The target is a protein containing a DUF4440 domain, and the binder is an 87-residue minibinder. The site spans helices, strands and loops of the target, mixing hydrophobic side chains with charged and polar ones.

Target sequence: MDLDRTKKPGLPARPHAGTLPVDERDDAALRALVRDIETGFNDKRPDVLDGAFTDDAVVVVPDGTLIRGWEALYAYHTRRLSSVVRDWRMHVSVLGLARLDQDTAVVHIRQDMRTPEGSFANHGTLVAVRRDSRWWIGALHNTNVEA

Starting binder sequence: SYEDMLEVLGGLEELQAIIRDLERTGDAAGAIARFRALMRRMEGPIPADEIRDALDRIDSLPSLDDPDEVLAALRAEHLRFDKSYSI

Predicted structure:
């Protein structure tokens, strides 16, 4: 019986990151967070766009700049929505959703942007946390994608 | 940095104003002069190679006096810079 593992090194079995079954209430709540991004942007309402971000949330914009904290994010979006992007329209879709544990989820999103000057898209990775039976956004990392 | 990003946002607002004024007046030469001045002020927050490339694209237009051609070029520059700061 030749079962010497040092002669034929095996690759380790890989776990799944998402380990919880889909709960319809939590799934709907997480998708509602994503919907509020779309609604807030299109209605030019920074209070709606940023309404679910935690106090210490971090957003990374596609150039790699970090916006640290809700106050900075809200100030940034208030200015941006009132000026350079007034005529932009966004559609957000969920590319994937994984429950990492009872109070943590990762949501992959696509943001399709239409502007008077052309269209582009980005992909976002959103980290959601549940606190006191409510889901919040603790992080959002954006990168532009080629159309 | 966040401060650099805010400075770039101000530059993008100015570029939109240049575009709107060109649409209204047809003053292609004035729009180009304002764009060049804006690009010089944005060096720092915007990397120098991106500034140079933007100026080269404008300088390579077949006609710097054609309002429609300049307008299309400035709109392309606006989108090229602005999408790096989307949401």
């Amino acid at each position: 019986m030749d079962l010497d593992r040092t002669k034929k090194p095996g690759l380790p079995a890989r776990p799944h990151a998402g380990t919880l079954p889909v709960d319809e209430r939590d799934d709907a709540a997480l998708r509602a967070l994503v919907r509020d991004i779309e609604t807030g942007f299109n209605d030019k309402r920074p209070d709606v766009l940023d309404g679910a971000f935690t106090d210490d949330a971090v957003v990374v914009v596609p150039d790699g700049t970090l916006i640290r904290g809700w106050e900075a994010l809200y100030a940034y979006h208030t200015r941006r929505l009132s000026s350079v992007v007034r005529d932009w329209r966004m559609h957000v879709s969920v590319l994937g959703l994984a429950r990492l544990d009872q109070d943590t989820a990762v949501v992959h999103i696509r943001q399709d942007m239409r502007t008077p000057e052309g269209s582009f898209a980005n992909h976002g990775t959103l980290v959601a946390v549940r606190r006191d039976s409510r889901w919040w956004i603790g992080a959002l990392h954006n990168t532009n994608v080629e159309a | 940095s966040y401060e650099d990003m805010l400075e770039v946002l101000g530059g993008l607002e100015e570029l939109q104003a240049i575009i709107r004024d060109l649409e209204r007046t047809g003053d292609a030469a004035g729009a180009i002069a304002r764009f060049r001045a804006l690009m010089r002020r944005m060096e720092g927050p915007i990397p120098a190679d991106e500034i140079r490339d933007a100026l080269d694209r404008i300088d390579s237009l077949p006609s710097l006096d054609d309002p429609d051609e300049v307008l299309a070029a400035l709109r392309a520059e606006h989108l090229r810079f602005d999408k790096s700061y989307s949401i």

All structures and binding effects here are computed estimates that only experiments could confirm. Each step edits the parent, meaning the best design so far, and is compared with it.

What does Ile87→Leu do at the binder's C-terminus?

Result: Predicted affinity is essentially unchanged, and the parent stays. Leucine still rests on target Met90 but loses isoleucine's contact with target Leu49 and the backbone hydrogen bond to target Asn142. Those interactions appear dispensable.

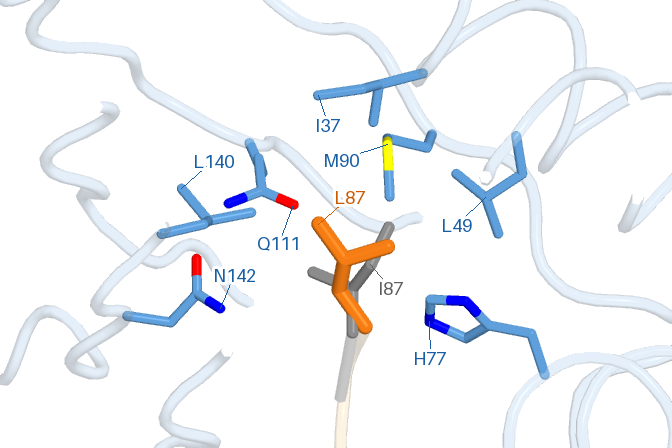
Ile87→Leu is shown near target Leu49, Met90 and Asn142, with the old side chain gray, the new one orange and target residues blue. These views use one predicted model apiece and draw its polar contacts as dashes; the text goes by what most predictions agree on, which may be fewer bonds.

What happens with Tyr2→Arg, in the binder's first helix?

Result: The edit is predicted to weaken binding and is dropped. Tyrosine lies against target Ile67 and Ala72 and hydrogen-bonds to the latter's backbone, whereas arginine only grazes target Ala72 and Ala75. This nonpolar patch probably suits a ring better than a flexible, charged chain.

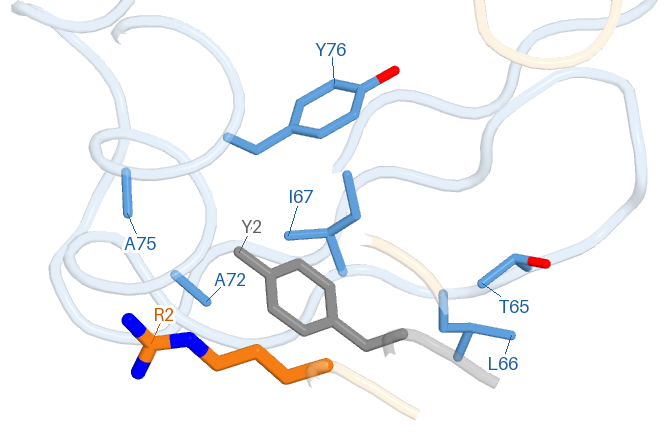
Tyr2→Arg is shown with target Ile67, Ala72 and Ala75.

How does Leu6→Trp, one turn along that helix, fare?

Result: Predicted affinity increases, and this design becomes the parent. Leucine hardly reaches target Tyr76 and Arg79, while tryptophan packs against both and against target Ala75. Its broad ring likely covers surface that leucine leaves bare. Contacts also shift elsewhere, with binder Ile87 meeting target His77 and Gln111.

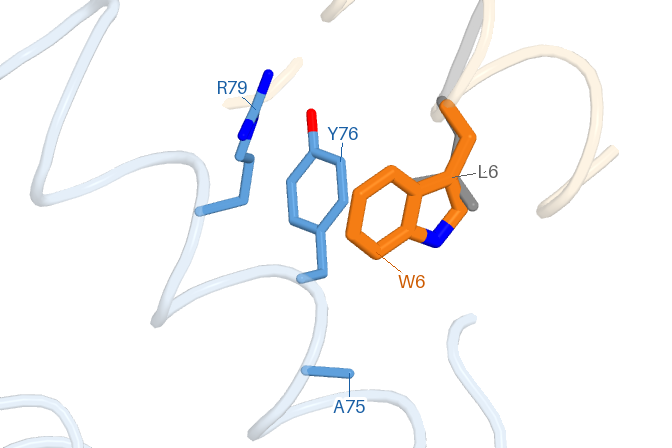
Leu6→Trp is shown beside target Ala75, Tyr76 and Arg79.

What about Leu9→Gln in the binder's first helix, with His78→Phe and Ser84→Lys in its fourth?

Result: The design is predicted to bind more tightly, and all three edits are carried forward. Gln9 keeps leucine's contacts with target Tyr76 and Arg79, leaves target Val84 and hydrogen-bonds to target Arg80. Phe78 settles against target Val84 and Glu117, which histidine only brushes. Lys84 retains the backbone hydrogen bond to target Asp63 and adds packing there. Each could help, but their shares cannot be separated.

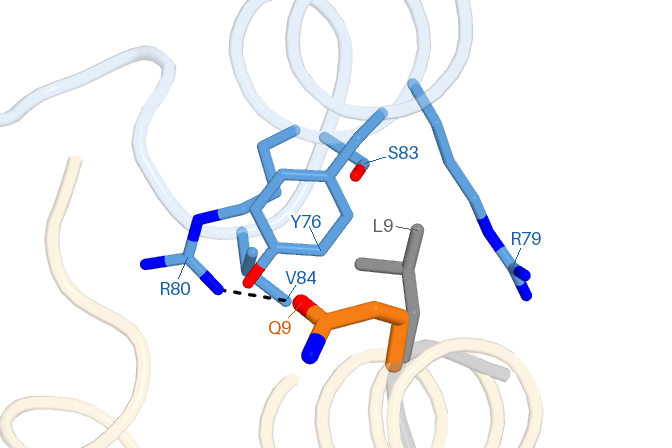
Leu9→Gln is shown among target Tyr76, Arg79, Arg80 and Val84.

What follows from Gln9→Met, Leu12→Ile and Gln16→Glu, all in the binder's first helix?

Result: Computed binding goes down sharply, so the parent stands. Met9 keeps glutamine's packing but loses its hydrogen bond to target Arg80. Ile12 makes fuller contact with target Val84, while Glu16 trades a hydrogen bond to that valine's backbone for a salt bridge with target Arg86. The lost hydrogen bonds may matter, though no single edit can be blamed.

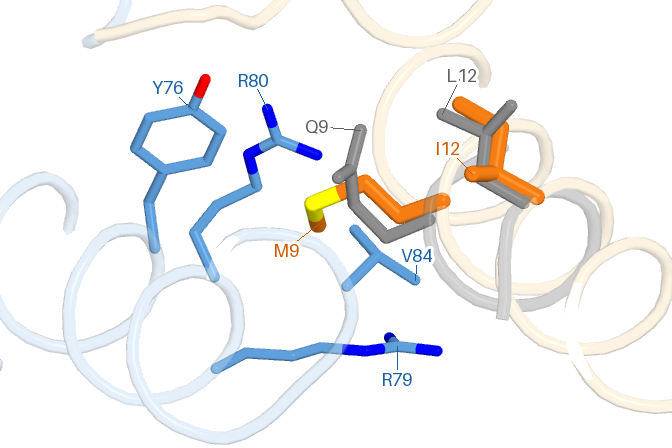
Gln9→Met and Leu12→Ile are shown with target Tyr76, Arg79, Arg80 and Val84.

What is the effect of Asp82→Asn, in the binder's fourth helix?

Result: Predicted affinity increases greatly, making this the new parent. Aspartate forms a salt bridge with target Arg80 and rests on target Trp88. Asparagine stays on that tryptophan, hydrogen-bonds to the arginine through both side chain and backbone, and adds packing on target Val84 and a hydrogen bond to its backbone. An amide can donate hydrogen bonds as well as accept them, which plausibly suits this spot better than a charge. Binder Leu12 also closes onto target Val84, while binder Gln16 loses its hydrogen bond there.

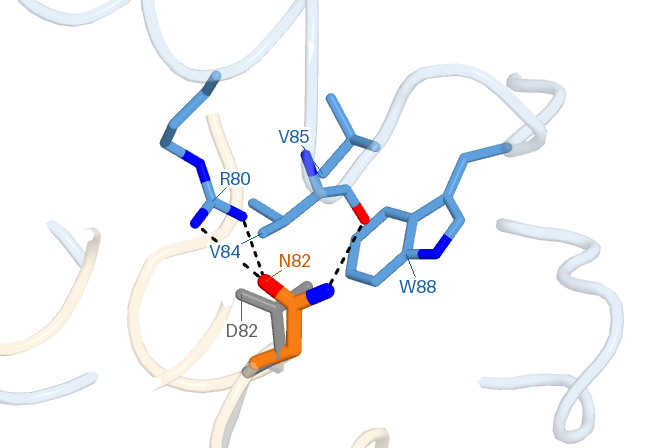
Asp82→Asn is shown with target Arg80, Val84 and Trp88.

How does Arg75→Lys, earlier in the binder's fourth helix, compare?

Result: Computed binding holds steady, and the edit is not kept. Both long, positively charged side chains lie against target Glu117, so arginine's guanidinium group seems to offer nothing special.

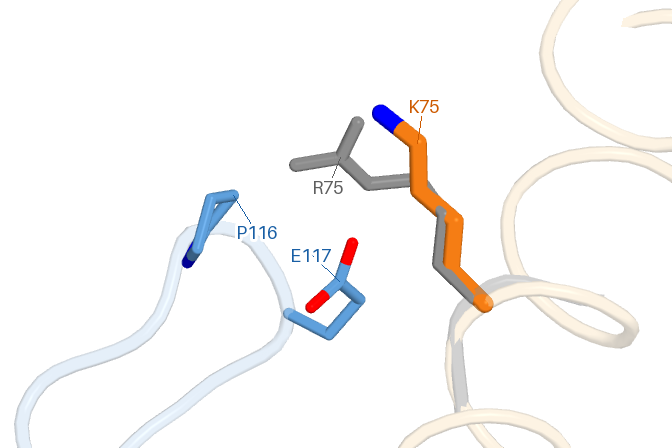
Arg75→Lys is shown beside target Pro116 and Glu117.

What comes of Tyr85→Phe, at the end of that helix?

Result: The design is predicted to bind about as well as the parent, which remains. Phenylalanine preserves the packing on target Asp63 and the hydrogen bonds from the binder's backbone to target Tyr76 and Arg80. None of these needs tyrosine's hydroxyl.

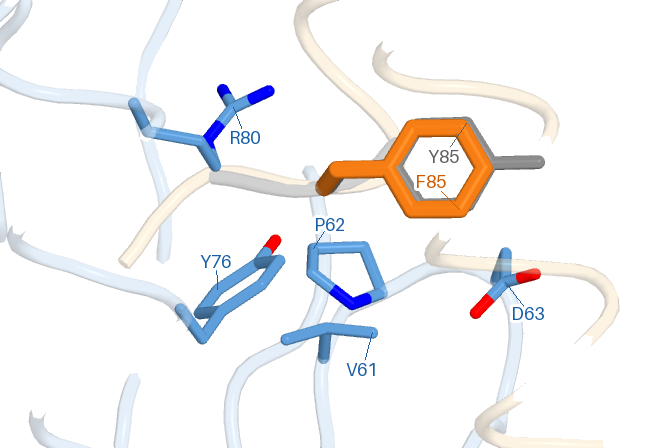
Tyr85→Phe is shown with target Asp63, Tyr76 and Arg80.

What does Arg20→Lys do, farther along the binder's first helix?

Result: Predicted affinity barely moves, and the parent is retained. Arginine only skims target Asp87, and lysine sits near the like charge of target Arg86. The position is probably too peripheral for either to count for much.

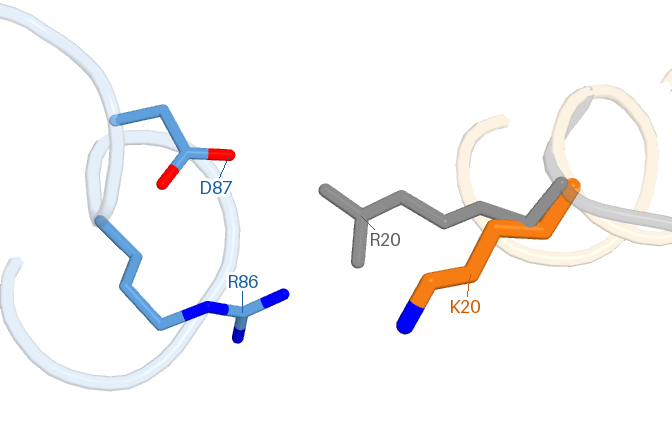
Arg20→Lys is shown near target Arg86 and Asp87.

What if Trp6→Leu, Phe78→His and Lys84→Ser restore three of the binder's starting residues?

Result: Together they are predicted to weaken binding, and they are discarded. Leu6 gives up tryptophan's packing on target Ala75 and Arg79, and His78 loses phenylalanine's on target Val84 and Glu117. Ser84 meets target Asp63 just as lysine does. The two lost rings are the likelier cause, consistent with the earlier predicted gain from tryptophan alone.

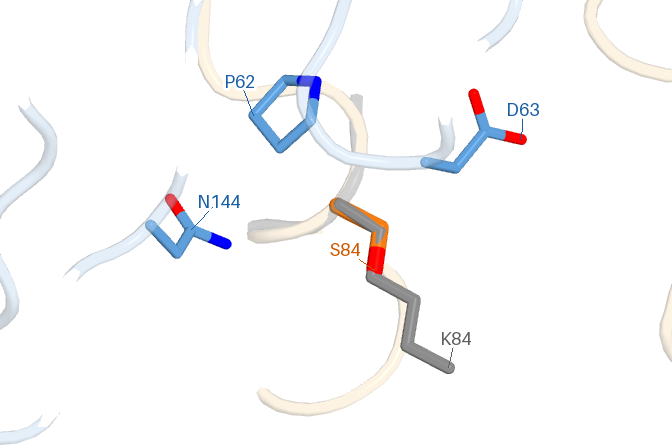
Lys84→Ser is shown with target Pro62, Asp63 and Asn144.

How does the binder's first helix take Leu12→Tyr?

Result: The design is predicted to bind far more weakly and is set aside. Leucine packs against target Val84, but tyrosine makes only glancing contact. Binder Asn82 also loses its hydrogen bond to that valine's backbone, and binder Trp6 its backbone hydrogen bond to target Arg79. The bulky ring may fit poorly and disturb its neighbours.

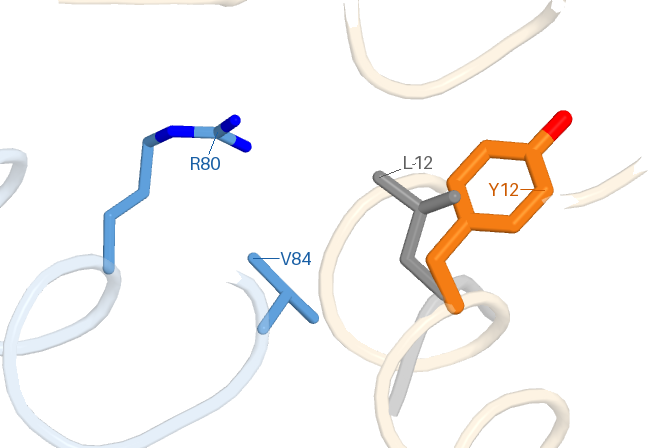
Leu12→Tyr is shown beside target Arg80 and Val84.

What about Gly10→Lys in the binder's first helix, with Arg75→Phe and Leu79→Thr in its fourth?

Result: Predicted affinity decreases, leaving the parent in place. Lys10, like glycine, scarcely reaches target Arg79, and Phe75 rests on target Glu117 as arginine does. Thr79, however, loses leucine's packing across target Glu117, Gly118 and Phe120. A short polar side chain probably covers that surface poorly, although this edit is not tested alone.

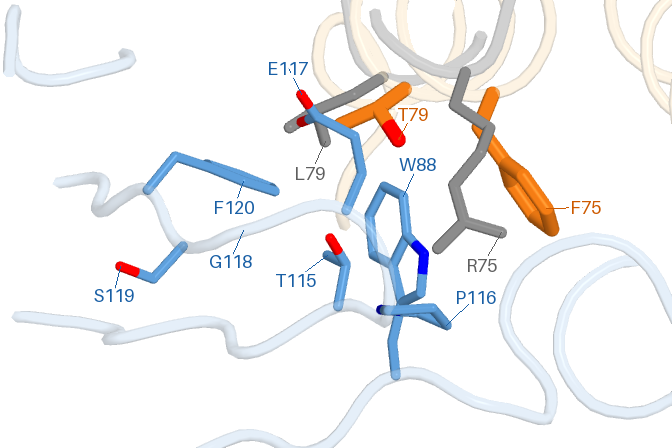
Leu79→Thr and Arg75→Phe are shown with target Thr115, Glu117, Gly118 and Phe120.

What happens with Gln16→Asn, in the binder's first helix?

Result: No real change in binding is predicted, so the parent stays. By now glutamine only brushes target Ser83 and Val84, and the shorter asparagine brushes just the serine. There seems to be little to lose here.

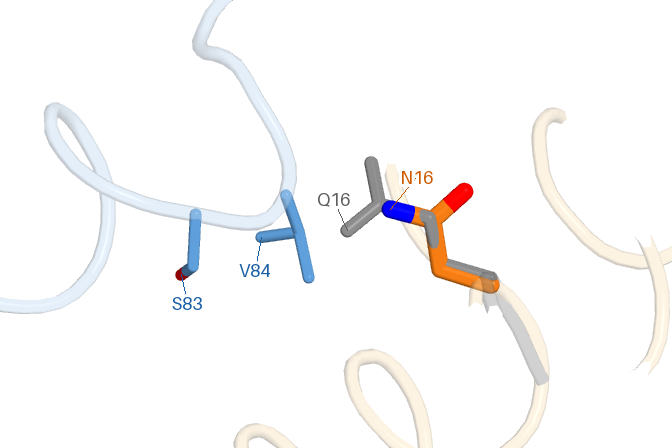
Gln16→Asn is shown near target Ser83 and Val84.

How do Glu13→Asp in the binder's first helix, Leu79→His in its fourth and Ser86→Trp in its tail fare together?

Result: Computed binding goes down, and none is kept. The shorter Asp13 loses glutamate's salt bridge with target Arg79 and hydrogen bond to target Ser83. His79 keeps leucine's contacts. Trp86 leaves serine's partners, target Phe120 and Asn122, to pack on target Val59, Val61, Pro62, His77 and Leu140 and hydrogen-bond to target Gln111 and Asn142. The losses at binder position 13 may outweigh these gains, or tryptophan may itself be a strained fit.

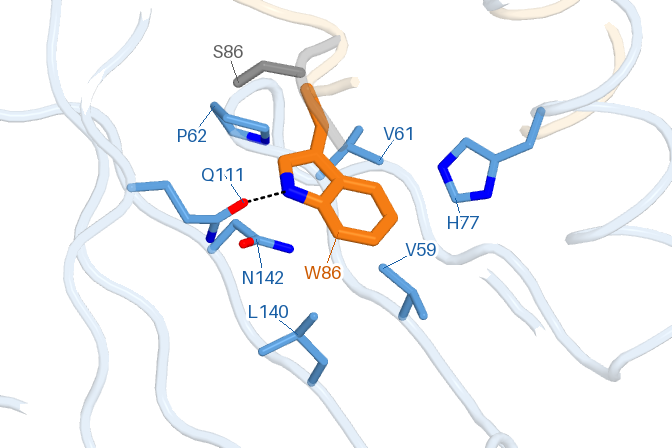
Ser86→Trp is shown among target Val59, Val61, Pro62, His77, Gln111, Leu140 and Asn142.

What does Lys84→Leu do, late in the binder's fourth helix?

Result: Predicted affinity stays level, and the parent is unchanged. Leucine loses lysine's packing on target Asp63, but the hydrogen bond between the two backbones survives. Lysine's positive charge appears unnecessary, even beside an aspartate.

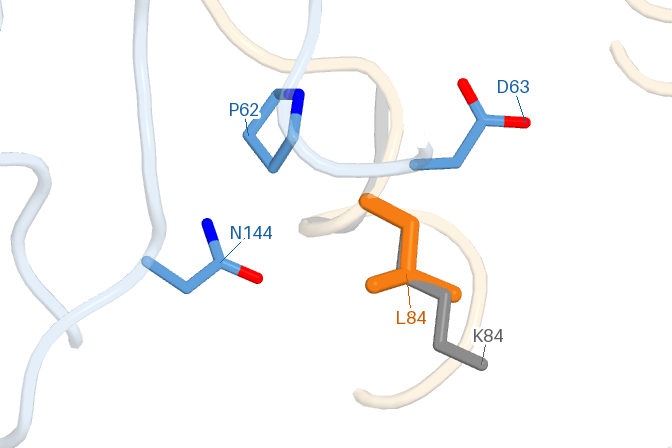
Lys84→Leu is shown with target Pro62, Asp63 and Asn144.

What follows from Met5→Arg and Leu12→Glu in the binder's first helix, with Leu79→Val in its fourth?

Result: The combination is predicted to weaken binding greatly and is dropped. Arg5 replaces methionine's packing on target Thr65, Ile67 and Tyr76 with polar bonds to target Asp63, Thr65 and Tyr76. Glu12 stays on target Val84 and adds a salt bridge with target Arg80, while Val79 keeps leucine's contacts. Binder Tyr2 loses its hold on target Ile67 and Ala72. That shift, and the cost of stripping water from new charges, could outweigh the salt bridges.

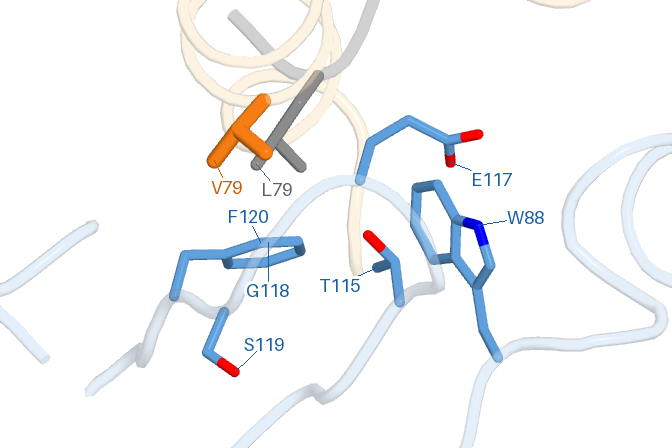
Leu79→Val is shown with target Glu117, Gly118 and Phe120.

What is the effect of Met5→Ser on its own?

Result: Computed binding is about the same, and the edit is not adopted. Serine keeps only methionine's contact with target Thr65, but binder Tyr2 holds its place and gains packing on target Tyr76, perhaps compensating. Losing methionine's bulk therefore seems unlikely to explain the previous step by itself.

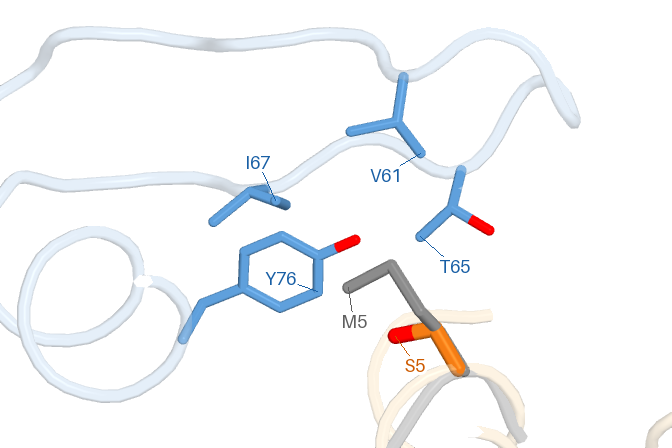
Met5→Ser is shown beside target Thr65, Ile67 and Tyr76.

What comes of Ser86→Thr, in the binder's tail?

Result: The design is predicted to bind much as the parent does, so the parent stays. Threonine remains on target Phe120, switches serine's hydrogen bond from target Asn122 to Arg80, and adds packing on target Trp88 and Met113. The contacts do not explain why this brings no gain.

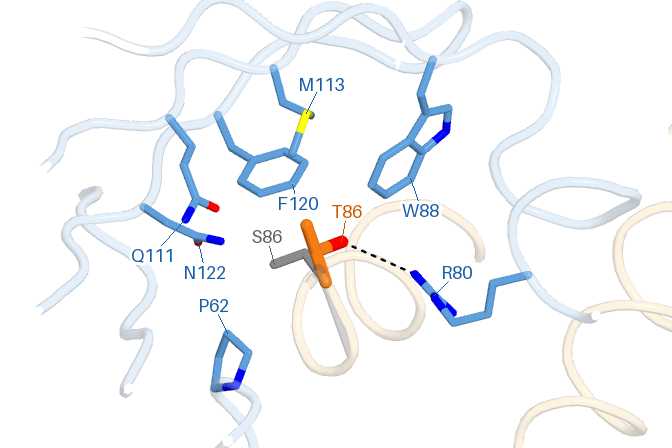
Ser86→Thr is shown with target Arg80, Trp88, Met113, Phe120 and Asn122.

The best design overall carries Leu6→Trp, Leu9→Gln, His78→Phe, Asp82→Asn and Ser84→Lys. It is predicted to bind far more tightly than the starting binder, and its interface is modelled with confidence.

Final binder sequence: SYEDMWEVQGGLEELQAIIRDLERTGDAAGAIARFRALMRRMEGPIPADEIRDALDRIDSLPSLDDPDEVLAALRAEFLRFNKKYSI

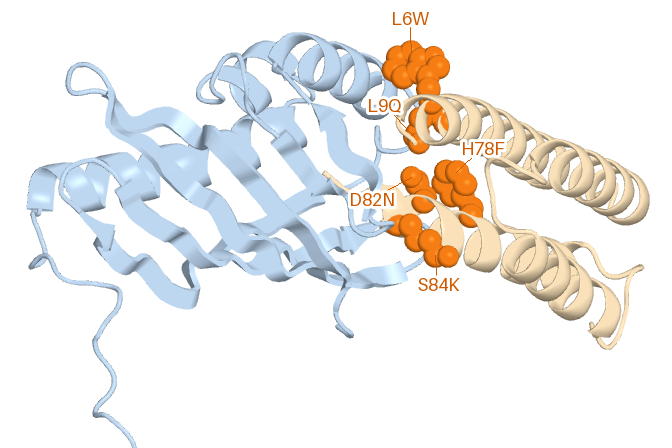
The final complex is shown with the target pale blue, the binder pale orange and side chains that differ from the start as orange spheres.

What, then, does this target want from a binder?

In the binder's first helix, the predictions favor aromatic rings at position 2, against target Ile67 and Ala72, and position 6, against target Ala75 and Arg79, with leucine at 12 on target Val84. In the fourth helix, they strongly favor a neutral amide at 82, bonding to target Arg80 and the backbone of target Val84.

Combined edits give less certain support to the binder's Gln9 for reaching target Arg80, Glu13 for reaching target Arg79 and Ser83, Phe78 on target Val84 and Glu117, and Leu79 on target Phe120. Binder positions 5, 16, 20, 75 and 84 to 87 tolerate the single edits tried, and several contacts in that last stretch run through the backbone.

The predictions argue against arginine at binder position 2, tyrosine at 12, a return to aspartate at 82, and introducing charges at 5 and 12 together. Extra salt bridges or contacts do not reliably raise predicted affinity, especially when existing packing and hydrogen bonds are lost along the way.